# Fitting an antibody to a BrnT family toxin

A loop proline sits at the heart of this site on a bacterial BrnT family toxin, beside a hydrophobic patch and several acidic side chains. The binder is an antibody Fv. Every structure and every shift in binding here comes from computation, not experiment.

Target: MSVPTTPEFEWDATKARENLKKHGVAFEEALTVFADPLARIFDDPDHSENEQRELIVGHSAQQRLLVVSFTERQPRTRIISAREATTLERRDYEENGPKTTA

Starting design: VH: EVQLVQSGAEVKKPGESLKISCKGSGYDFELFFIGWVRQMPGKGLEWMGIIIPVRDDTRYSPSFQGQVTISADKSISTAYLQWSSLKASDTAMYYCAREEVVYKSRRFWGQGTLVTVSS VL: DIQMTQSPSSLSASVGDRVTITCRASQSVDRYLNWYQQKPGKAPKLLIYAISRPWSGVPSRFSGSGSGTDFTLTISSLQPEDFATYYCQQGYKGPLTFGQGTKVEVK

Computed backbone of the complex, before any changes:
């Protein structure tokens, strides 16, 4: 499966399409969270492989608070999934530092 | 290949204005942060501030707020650091660096611009 | 502001020595702790980010450890090219701050 080409980001095209259908978030929007200076990074509790997965929580260029799962594949960042933050996650983000989804 | 290329060394007098530049290449310039770091002669590194080109957003260290202007021209992939009135205490090496959101590391640095301000 | 204090400010070492540099933050910086190497007249280079993750191309003799407020950069066997100044940097809270530096000199 072709990985979309950007200099800094990569992803599985099938997962990107599935993510858009399921969550209403294109990975092209998700990568803009990495331009949010207030974004916060957390361990992703859902990883089950040898690879360290992390979450970044921040606002996209479209002004949505997103939760984006990623891993470092130096020199690129691989986007795994992306969705809007839940109401609870938004509250935690705004009050005391975001936590992973509950 | 990501590269940041800075403008050349400057020798100025107190009270003069100055604008130095940092041109990025090899990546999508507007999606990444460009930060400026000062190093006074024989001293350590000081974060001055950043610009986020895609959001047209600039953030300053309190020590540099009002002392300098950070800006960018996305059409030519260039960030700027600017003084309206230089002081002798502005004599330093100035680096631009791409600041990564991932743990706020600085993976790519310009070569530095030496600014000398003397009467 | 979060202050970063390195220890020692300088040290003398020989090729082959194990070198340890410490960095203390005035408050927790979570995992937002990065290390840089700088040689005279050159820009800094990233060595370690997120406490312990080596950046691309960094030799395995460089390692980082620590948590919260106390962090360590270790060079397991010093090489001639490792004589330089080392800086820690926190990225947790603005303004982002560097330690004052640790100069590693030839003995």
């Amino acid at each position: 499966m072709s990985v979309p080409t950007t200099p800094e980001f990569e992803w599985d095209a099938t997962k990107a399409r599935e993510n858009l259908k399921k969550h209403g978030v294109a990975f092209e929007e998700a990568l803009t969270v990495f331009a949010d200076p207030l974004a916060r990074i957390f361990d992703d509790p859902d990883h089950s492989e040898n690879e360290q997965r992390e979450l970044i929580v921040g606002h996209s260029a479209q002004q949505r608070l997103l939760v984006v799962s990623f891993t470092e594949r130096q020199p690129r960042t691989r986007i795994i999934s992306a969705r809007e933050a839940t109401t609870l996650e938004r509250r935690d983000y705004e009050e005391n530092g975001p936590k992973t989804t509950a | 290949e990501v590269q940041l290329v800075q403008s050349g060394a400057e020798v100025k007098k107190p009270g003069e204005s100055l604008k130095i530049s940092c041109k990025g290449s090899g990546y999508d310039f507007e999606l990444f942060f460009i930060g400026w770091v000062r190093q006074m002669p024989g001293k350590g590194l000081e974060w001055m501030g950043i610009i986020i080109p895609v959001r047209d957003d600039t953030r300053y260290s309190p020590s540099f707020q009002g002392q300098v202007t950070i800006s960018a021209d996305k059409s030519i992939s260039t960030a700027y650091l600017q003084w309206s009135s230089l002081k002798a205490s502005d004599t330093a090496m100035y680096y631009c660096a791409r600041e990564e959101v991932v743990y706020k590391s600085r993976r790519f640095w310009g070569q530095g611009t030496l600014v000398t301000v003397s009467s | 502001d979060i202050q970063m204090t390195q220890s020692p400010s300088s040290l003398s070492a020989s090729v082959g020595d194990r070198v340890t540099i410490t960095c203390r933050a005035s408050q927790s910086v979570d995992r937002y702790l990065n290390w840089y190497q700088q040689k005279p007249g050159k820009a800094p280079k990233l060595l370690i980010y997120a406490i312990s993750r080596p950046w691309s191309g960094v030799p395995s003799r460089f390692s980082g450890s620590g948590s919260g407020t106390d962090f360590t950069l270790t060079i397991s066997s010093l090489q001639p090219e490792d004589f330089a100044t080392y800086y820690c940097q926190q990225g947790y809270k603005g303004p982002l701050t560097f330690g004052q530096g640790t100069k590693v000199e030839v003995k």

Numbering runs sequentially along each chain. Binder residues carry VH or VL, and unmarked residues are the target's. At the start, VH Phe33 and VH Ile52 rest against the proline, Pro37, while CDR-H3 covers Phe34 and Ile41. Each mutant is built from and compared with the incumbent, the best design so far.

## Mutant 1

Does VH L31V with VL Y49L/P54F/S56F reduce binding to the target?

Prediction: Yes, it reduces it. In the incumbent, VH Leu31 packs against the target's Leu31, while VL Tyr49 and the backbones of VL Pro54 and VL Ser56 hydrogen-bond to Gln74. The swaps may disturb that polar network, but the mutant has no reliable pose to confirm it.

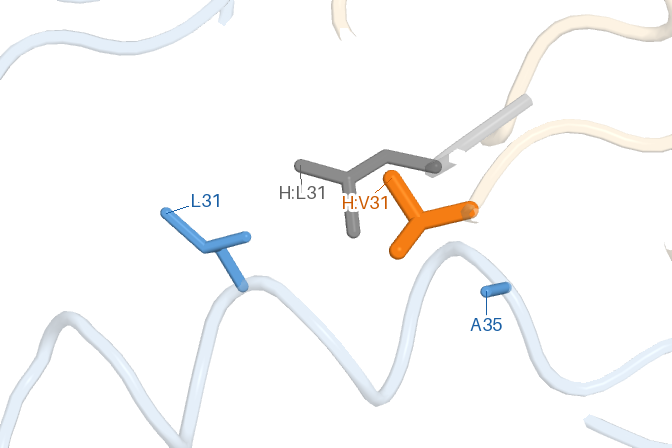
VH L31V overlaid on the incumbent's pose near target Leu31 and Ala35, with the old side chain gray, the new one orange and target residues blue. Dashes in these pictures mark polar contacts in a single prediction; the text follows the consensus of the predictions, so the two can differ.

## Mutant 2

What is the net effect on binding of VH R55F/V101A with VL R31S/W55F?

Prediction: A net loss. The swaps remove VH Arg55, which bonds to the backbone of Ala35 and His59, and VL Arg31, which pairs with Asp43. They also shrink the side chains against Phe34 and Gln74. The new pose is uncertain, and any of these could matter.

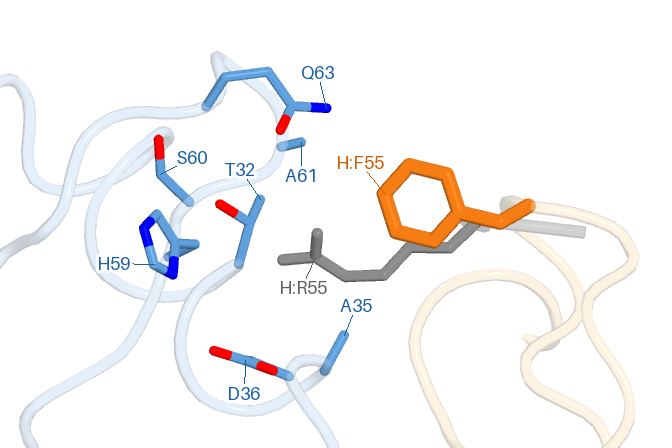
VH R55F overlaid on the incumbent's pose near Ala35, Asp36 and His59.

## Mutant 3

Does the antibody bind better with VH Y103I and VL S56R?

Prediction: No, worse. VH Tyr103 in CDR-H3 lies against Ile41 and hydrogen-bonds to Glu54, a bond isoleucine's side chain cannot make. That is a plausible cost, although without a dependable pose the VL swap beside Gln74 remains a suspect too.

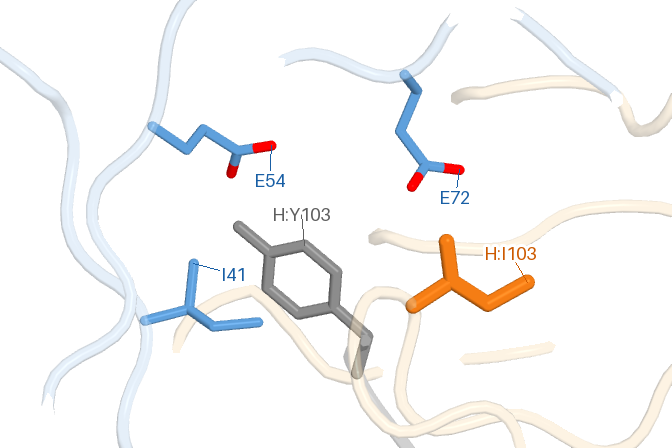
VH Y103I overlaid on the incumbent's pose near Ile41, Glu54 and Glu72.

## Mutant 4

Would VH D28S count as an affinity-maturing change?

Prediction: Yes, modelled affinity rises greatly, and this becomes the incumbent. VH Asp28 in CDR-H1 has no stable contact, whereas serine hydrogen-bonds to Glu8 through both backbone and side chain. A small neutral donor probably suits Glu8 better than another negative charge does.

Elsewhere, VH Arg55 gains a bond to the Thr32 backbone, and VH Val102 trades Ile41 for Phe70. The salt bridge from VH Arg98 to Glu8 is lost.

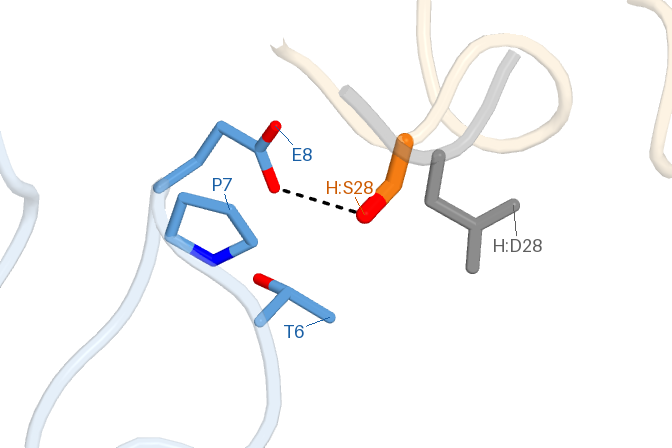
VH D28S beside Thr6, Pro7 and Glu8.

## Mutant 5

Is VH I50F likely to make the antibody stickier toward the target?

Prediction: No, likely less sticky. VH Ile50 in CDR-H2 makes no lasting contact, while phenylalanine reaches Pro37 and Ala102. Added packing does not explain a loss, though the ring might crowd its neighbours.

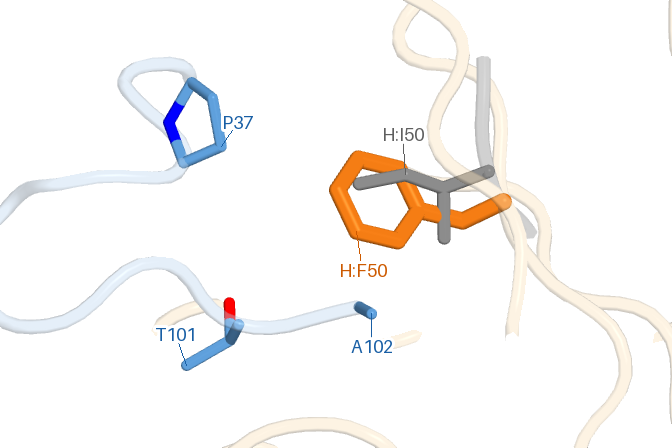
VH I50F beside Pro37, Thr101 and Ala102.

## Mutant 6

Does VH Y103R with VL Y49H reduce binding?

Prediction: Yes, sharply. In the incumbent, VH Tyr103 engages Ile41 and Glu54, and the framework residue VL Tyr49 bonds to Glu72 and Gln74. The mutant cannot be placed reliably. Arginine looks suited to these acids, but the tyrosines' shape may matter more than charge.

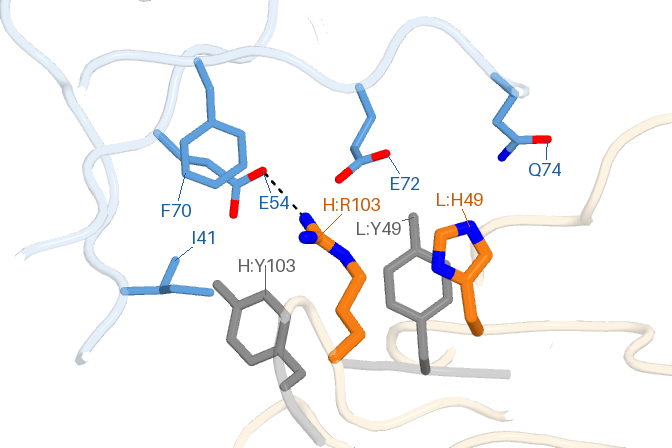
VH Y103R and VL Y49H near Ile41, Glu54, Glu72 and Gln74.

## Mutant 7

What is the net effect of altering the incumbent to VH L31I/R55Y?

Prediction: A large net loss in binding. VH Arg55 in CDR-H2 bonds to the backbone of Thr32, Ala35 and His59, whereas tyrosine only grazes Ala35 and Ala61. A ring presumably cannot replace arginine's fan of hydrogen-bond donors. VH Ile31 also loosens the packing on target Leu31, and VH Ser28 loses its side-chain bond to Glu8.

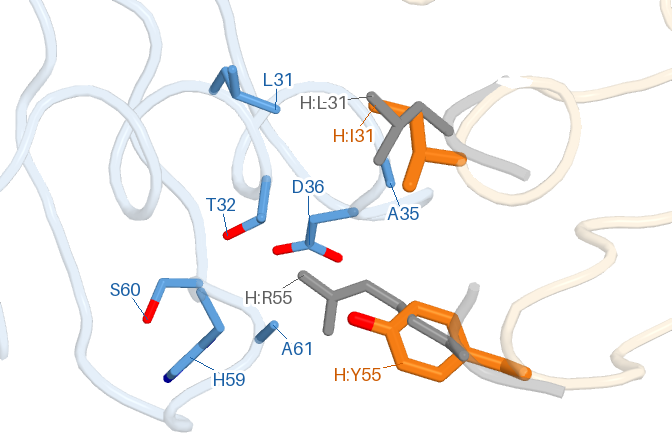
VH L31I/R55Y near target Leu31, Thr32, Ala35 and His59.

## Mutant 8

Does the antibody bind better with VH E30T/K104R?

Prediction: Yes, better, and both swaps carry forward. VH position 30 has no steady contact either way, and VH Arg104 bonds to the Pro37 backbone just as lysine does. The contacts leave the gain unexplained, although shedding a negative charge may help at an acidic site.

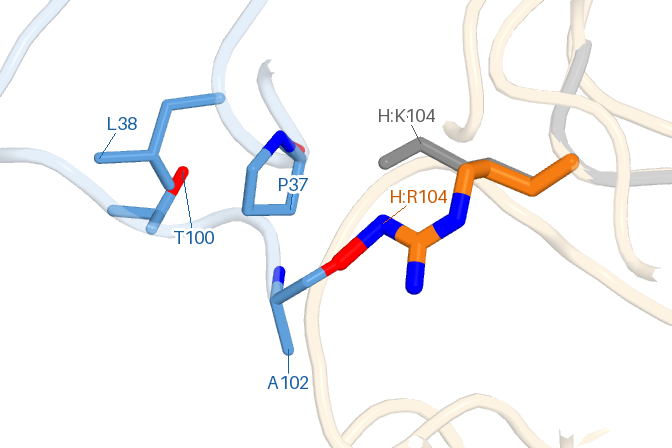
VH K104R beside Pro37, Leu38, Thr100 and Ala102.

## Mutant 9

Would VH R55F with VL G94Y be considered affinity-maturing?

Prediction: No, it erodes computed affinity. Phenylalanine forfeits the bonds from VH Arg55 to the target backbone and merely brushes Ala35. VL position 94 makes only glancing contact before and after. The lost arginine is the likelier cause, though it is never swapped alone.

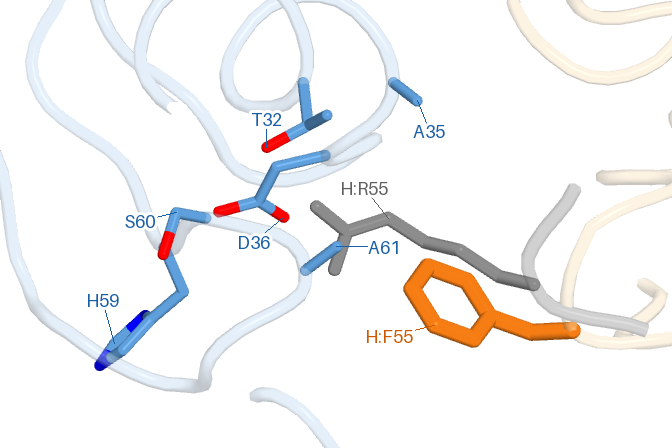
VH R55F near Thr32, Ala35, Asp36 and His59.

## Mutant 10

Is VH V101D/R104I likely to make the antibody stickier?

Prediction: No, likely far less sticky. VH Val101 sits against Phe34, where a carboxylate would probably be costly to bury. Isoleucine also lacks the donors that link VH Arg104 to the Pro37 backbone. No trustworthy pose emerges to distinguish these explanations.

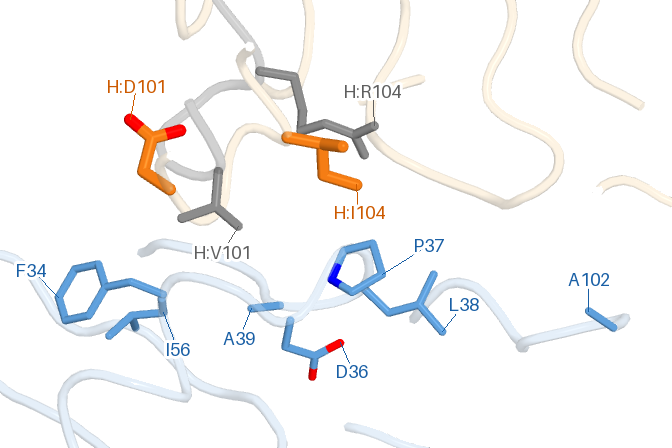
VH V101D/R104I near Phe34, Asp36 and Pro37.

## Mutant 11

Does VH F32N/R107K with VL Y32F/Y92N reduce binding?

Prediction: Yes, by a wide margin. VH Asn32 exchanges packing against Glu8 for a hydrogen bond, and VH Lys107 keeps the salt bridge to Glu72. VL Phe32 loses tyrosine's bond to the Ile41 backbone, and VL Asn92 gives up faint contacts with Arg40 and Thr100. Lost aromatic surface and the missing hydroxyl may both contribute.

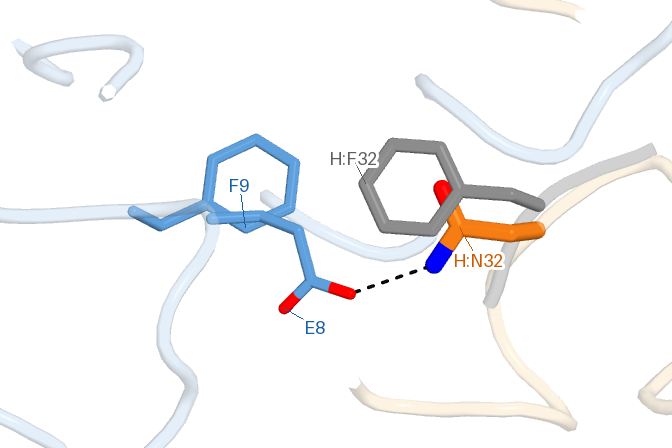
VH F32N beside Glu8 and Phe9.

## Mutant 12

What is the net effect on binding of VH F32Y/I52L/R104Y with VL Y32F?

Prediction: A heavy net loss. The VH swaps alter side chains that pack against Glu8, Ala35 and Pro37 or bond to the Pro37 backbone. The VL swap again removes the hydroxyl that holds the Ile41 backbone. With the pose unresolved, no single swap can be blamed.

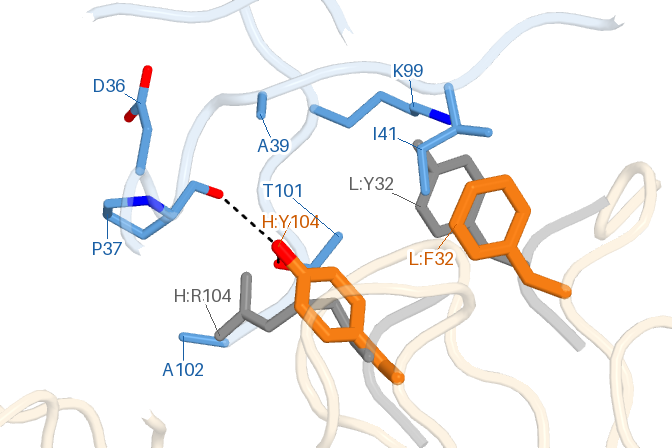
VH R104Y and VL Y32F near Pro37, Ala39 and Ile41.

## Mutant 13

Does the antibody bind better with VH F33M/D57E/V102I and VL K93N?

Prediction: Yes, better, making this the incumbent. VH Ile102 keeps valine's contacts with Phe34 and Phe70 and adds Ile41 and Glu72, suggesting a fuller fit to the hydrophobic patch. In CDR-L3, VL Asn93 bonds to the Lys99 backbone, where lysine has no stable partner. VH Met33 holds Pro37 but releases Ala35, and VH Glu57 loses a faint touch on Pro37. The credit belongs to the set.

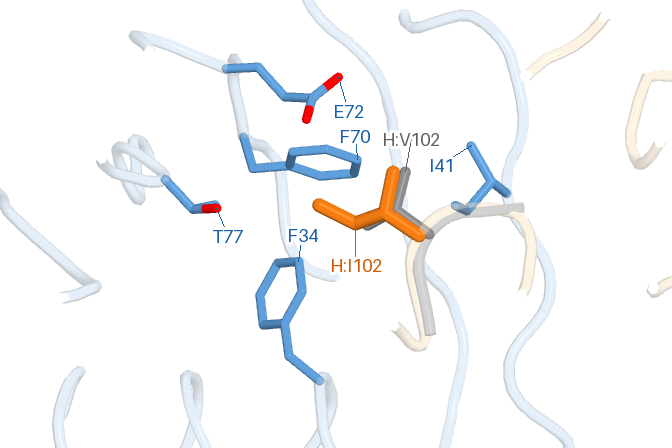
VH V102I among Phe34, Ile41, Phe70 and Glu72.

## Mutant 14

Would VL Y49M/Y92M count as affinity-maturing?

Prediction: No, expected affinity falls. In the incumbent, VL Tyr49 packs against and bonds to Glu72, and VL Tyr92 leans on Arg40. Neither methionine keeps these contacts, which suggests that a polar-tipped ring suits such charged partners better than a flexible nonpolar chain.

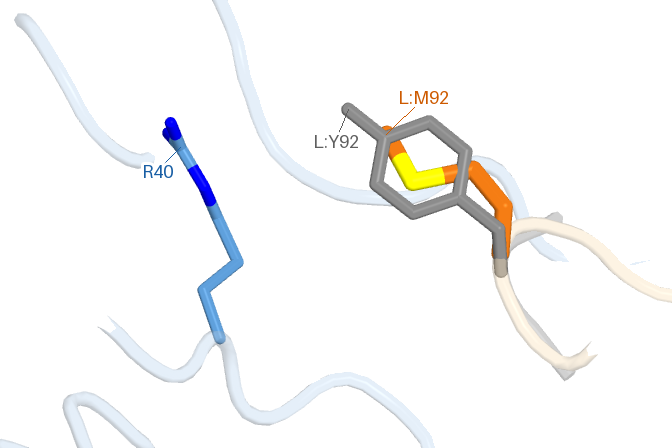
VL Y92M beside Arg40.

## Mutant 15

Is VH V101I/R104Q with VL S56Y/N93H likely to make the antibody stickier?

Prediction: No, likely less sticky. VH Ile101 keeps Phe34 but shifts from Ala35 and Asp36 to Pro37, Ala39 and Ile56. VH Gln104 retains the bond to Pro37 without the packing, and VL His93 touches Lys99 without bonding to it. These changes, or the lost positive charge, apparently outweigh the new contacts of VL Tyr56 with Gln74 and Pro75.

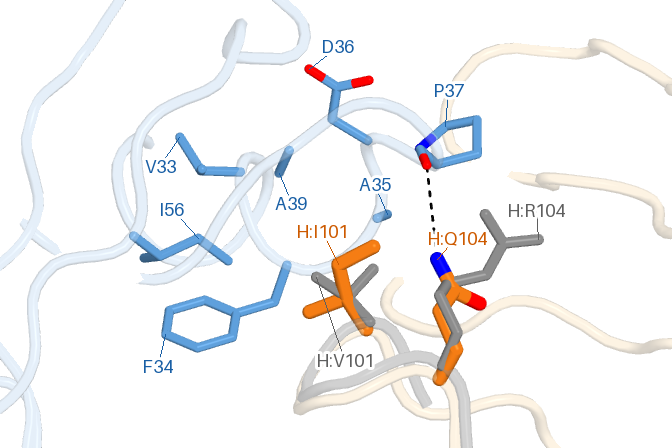
VH V101I/R104Q near Phe34, Pro37, Ala39 and Ile56.

## Mutant 16

Does VH S28V with VL Y49N/N93Y/G94T reduce binding?

Prediction: Yes, severely. VH Val28 rests on Thr6 instead of bonding to Glu8, and VL Asn49 loses hold of Glu72. VL Tyr93 exchanges the Lys99 backbone bond for packing against Lys99 and Thr101, while VL Thr94 only skims the target's tail. The new packing and the restored bridge from VH Arg98 to Glu8 seem not to repay the lost hydrogen bonds.

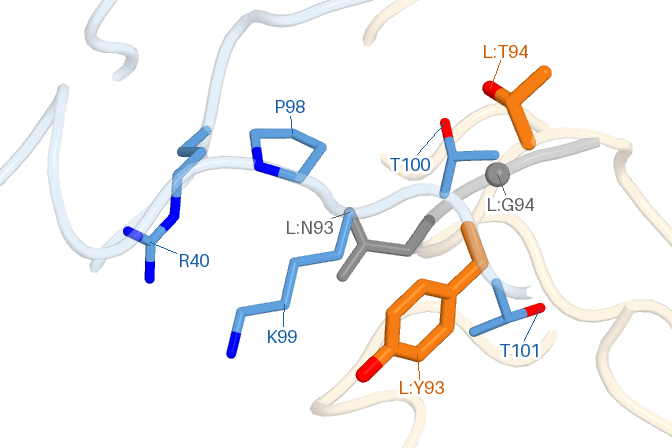
VL N93Y/G94T near Lys99, Thr100 and Thr101.

## What this target wants

The best design is mutant 13, which accumulates VH D28S/E30T/F33M/D57E/V102I/K104R and VL K93N. It is predicted to bind far better than the start, with a confidently modelled interface.

Final design: VH: EVQLVQSGAEVKKPGESLKISCKGSGYSFTLFMIGWVRQMPGKGLEWMGIIIPVRDETRYSPSFQGQVTISADKSISTAYLQWSSLKASDTAMYYCAREEVIYRSRRFWGQGTLVTVSS VL: DIQMTQSPSSLSASVGDRVTITCRASQSVDRYLNWYQQKPGKAPKLLIYAISRPWSGVPSRFSGSGSGTDFTLTISSLQPEDFATYYCQQGYNGPLTFGQGTKVEVK

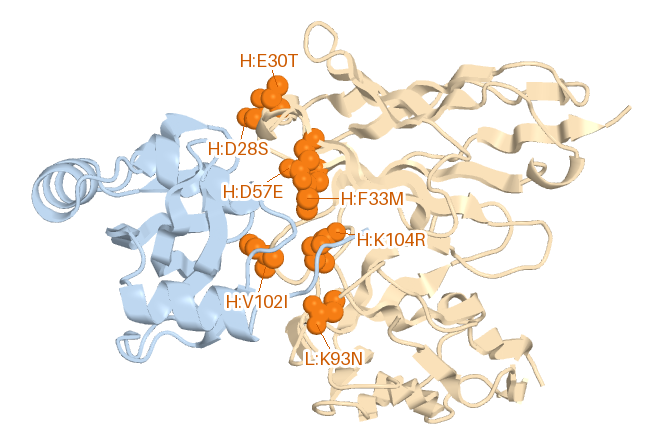
The final complex, with the target pale blue, the binder pale orange and side chains that differ from the start as orange spheres.

The predictions favor a small, neutral hydrogen-bonding residue facing Glu8: VH Ser28 is the only gain traced to a single swap. They also favor valine at VH 101 and isoleucine at VH 102 over the Phe34 patch, with nonpolar packing around Pro37 from VH Met33, VH Ile50 and VH Ile52.

Around that core, the favored design grips the target's backbone with VH Arg55, VH Arg104, VL Tyr32 and VL Asn93. It meets the acidic Asp43, Glu54 and Glu72 with tyrosines at VH 103 and VL 49 and arginines at VH 107, VL 31 and VL 53.

The predictions disfavor phenylalanine at VH 50. Less certainly, because the swaps come in groups, they disfavor aromatics at VH 55, an acid at VH 101 and replacement of the contacting tyrosines. Extra packing appears to be a poor trade for an established hydrogen bond.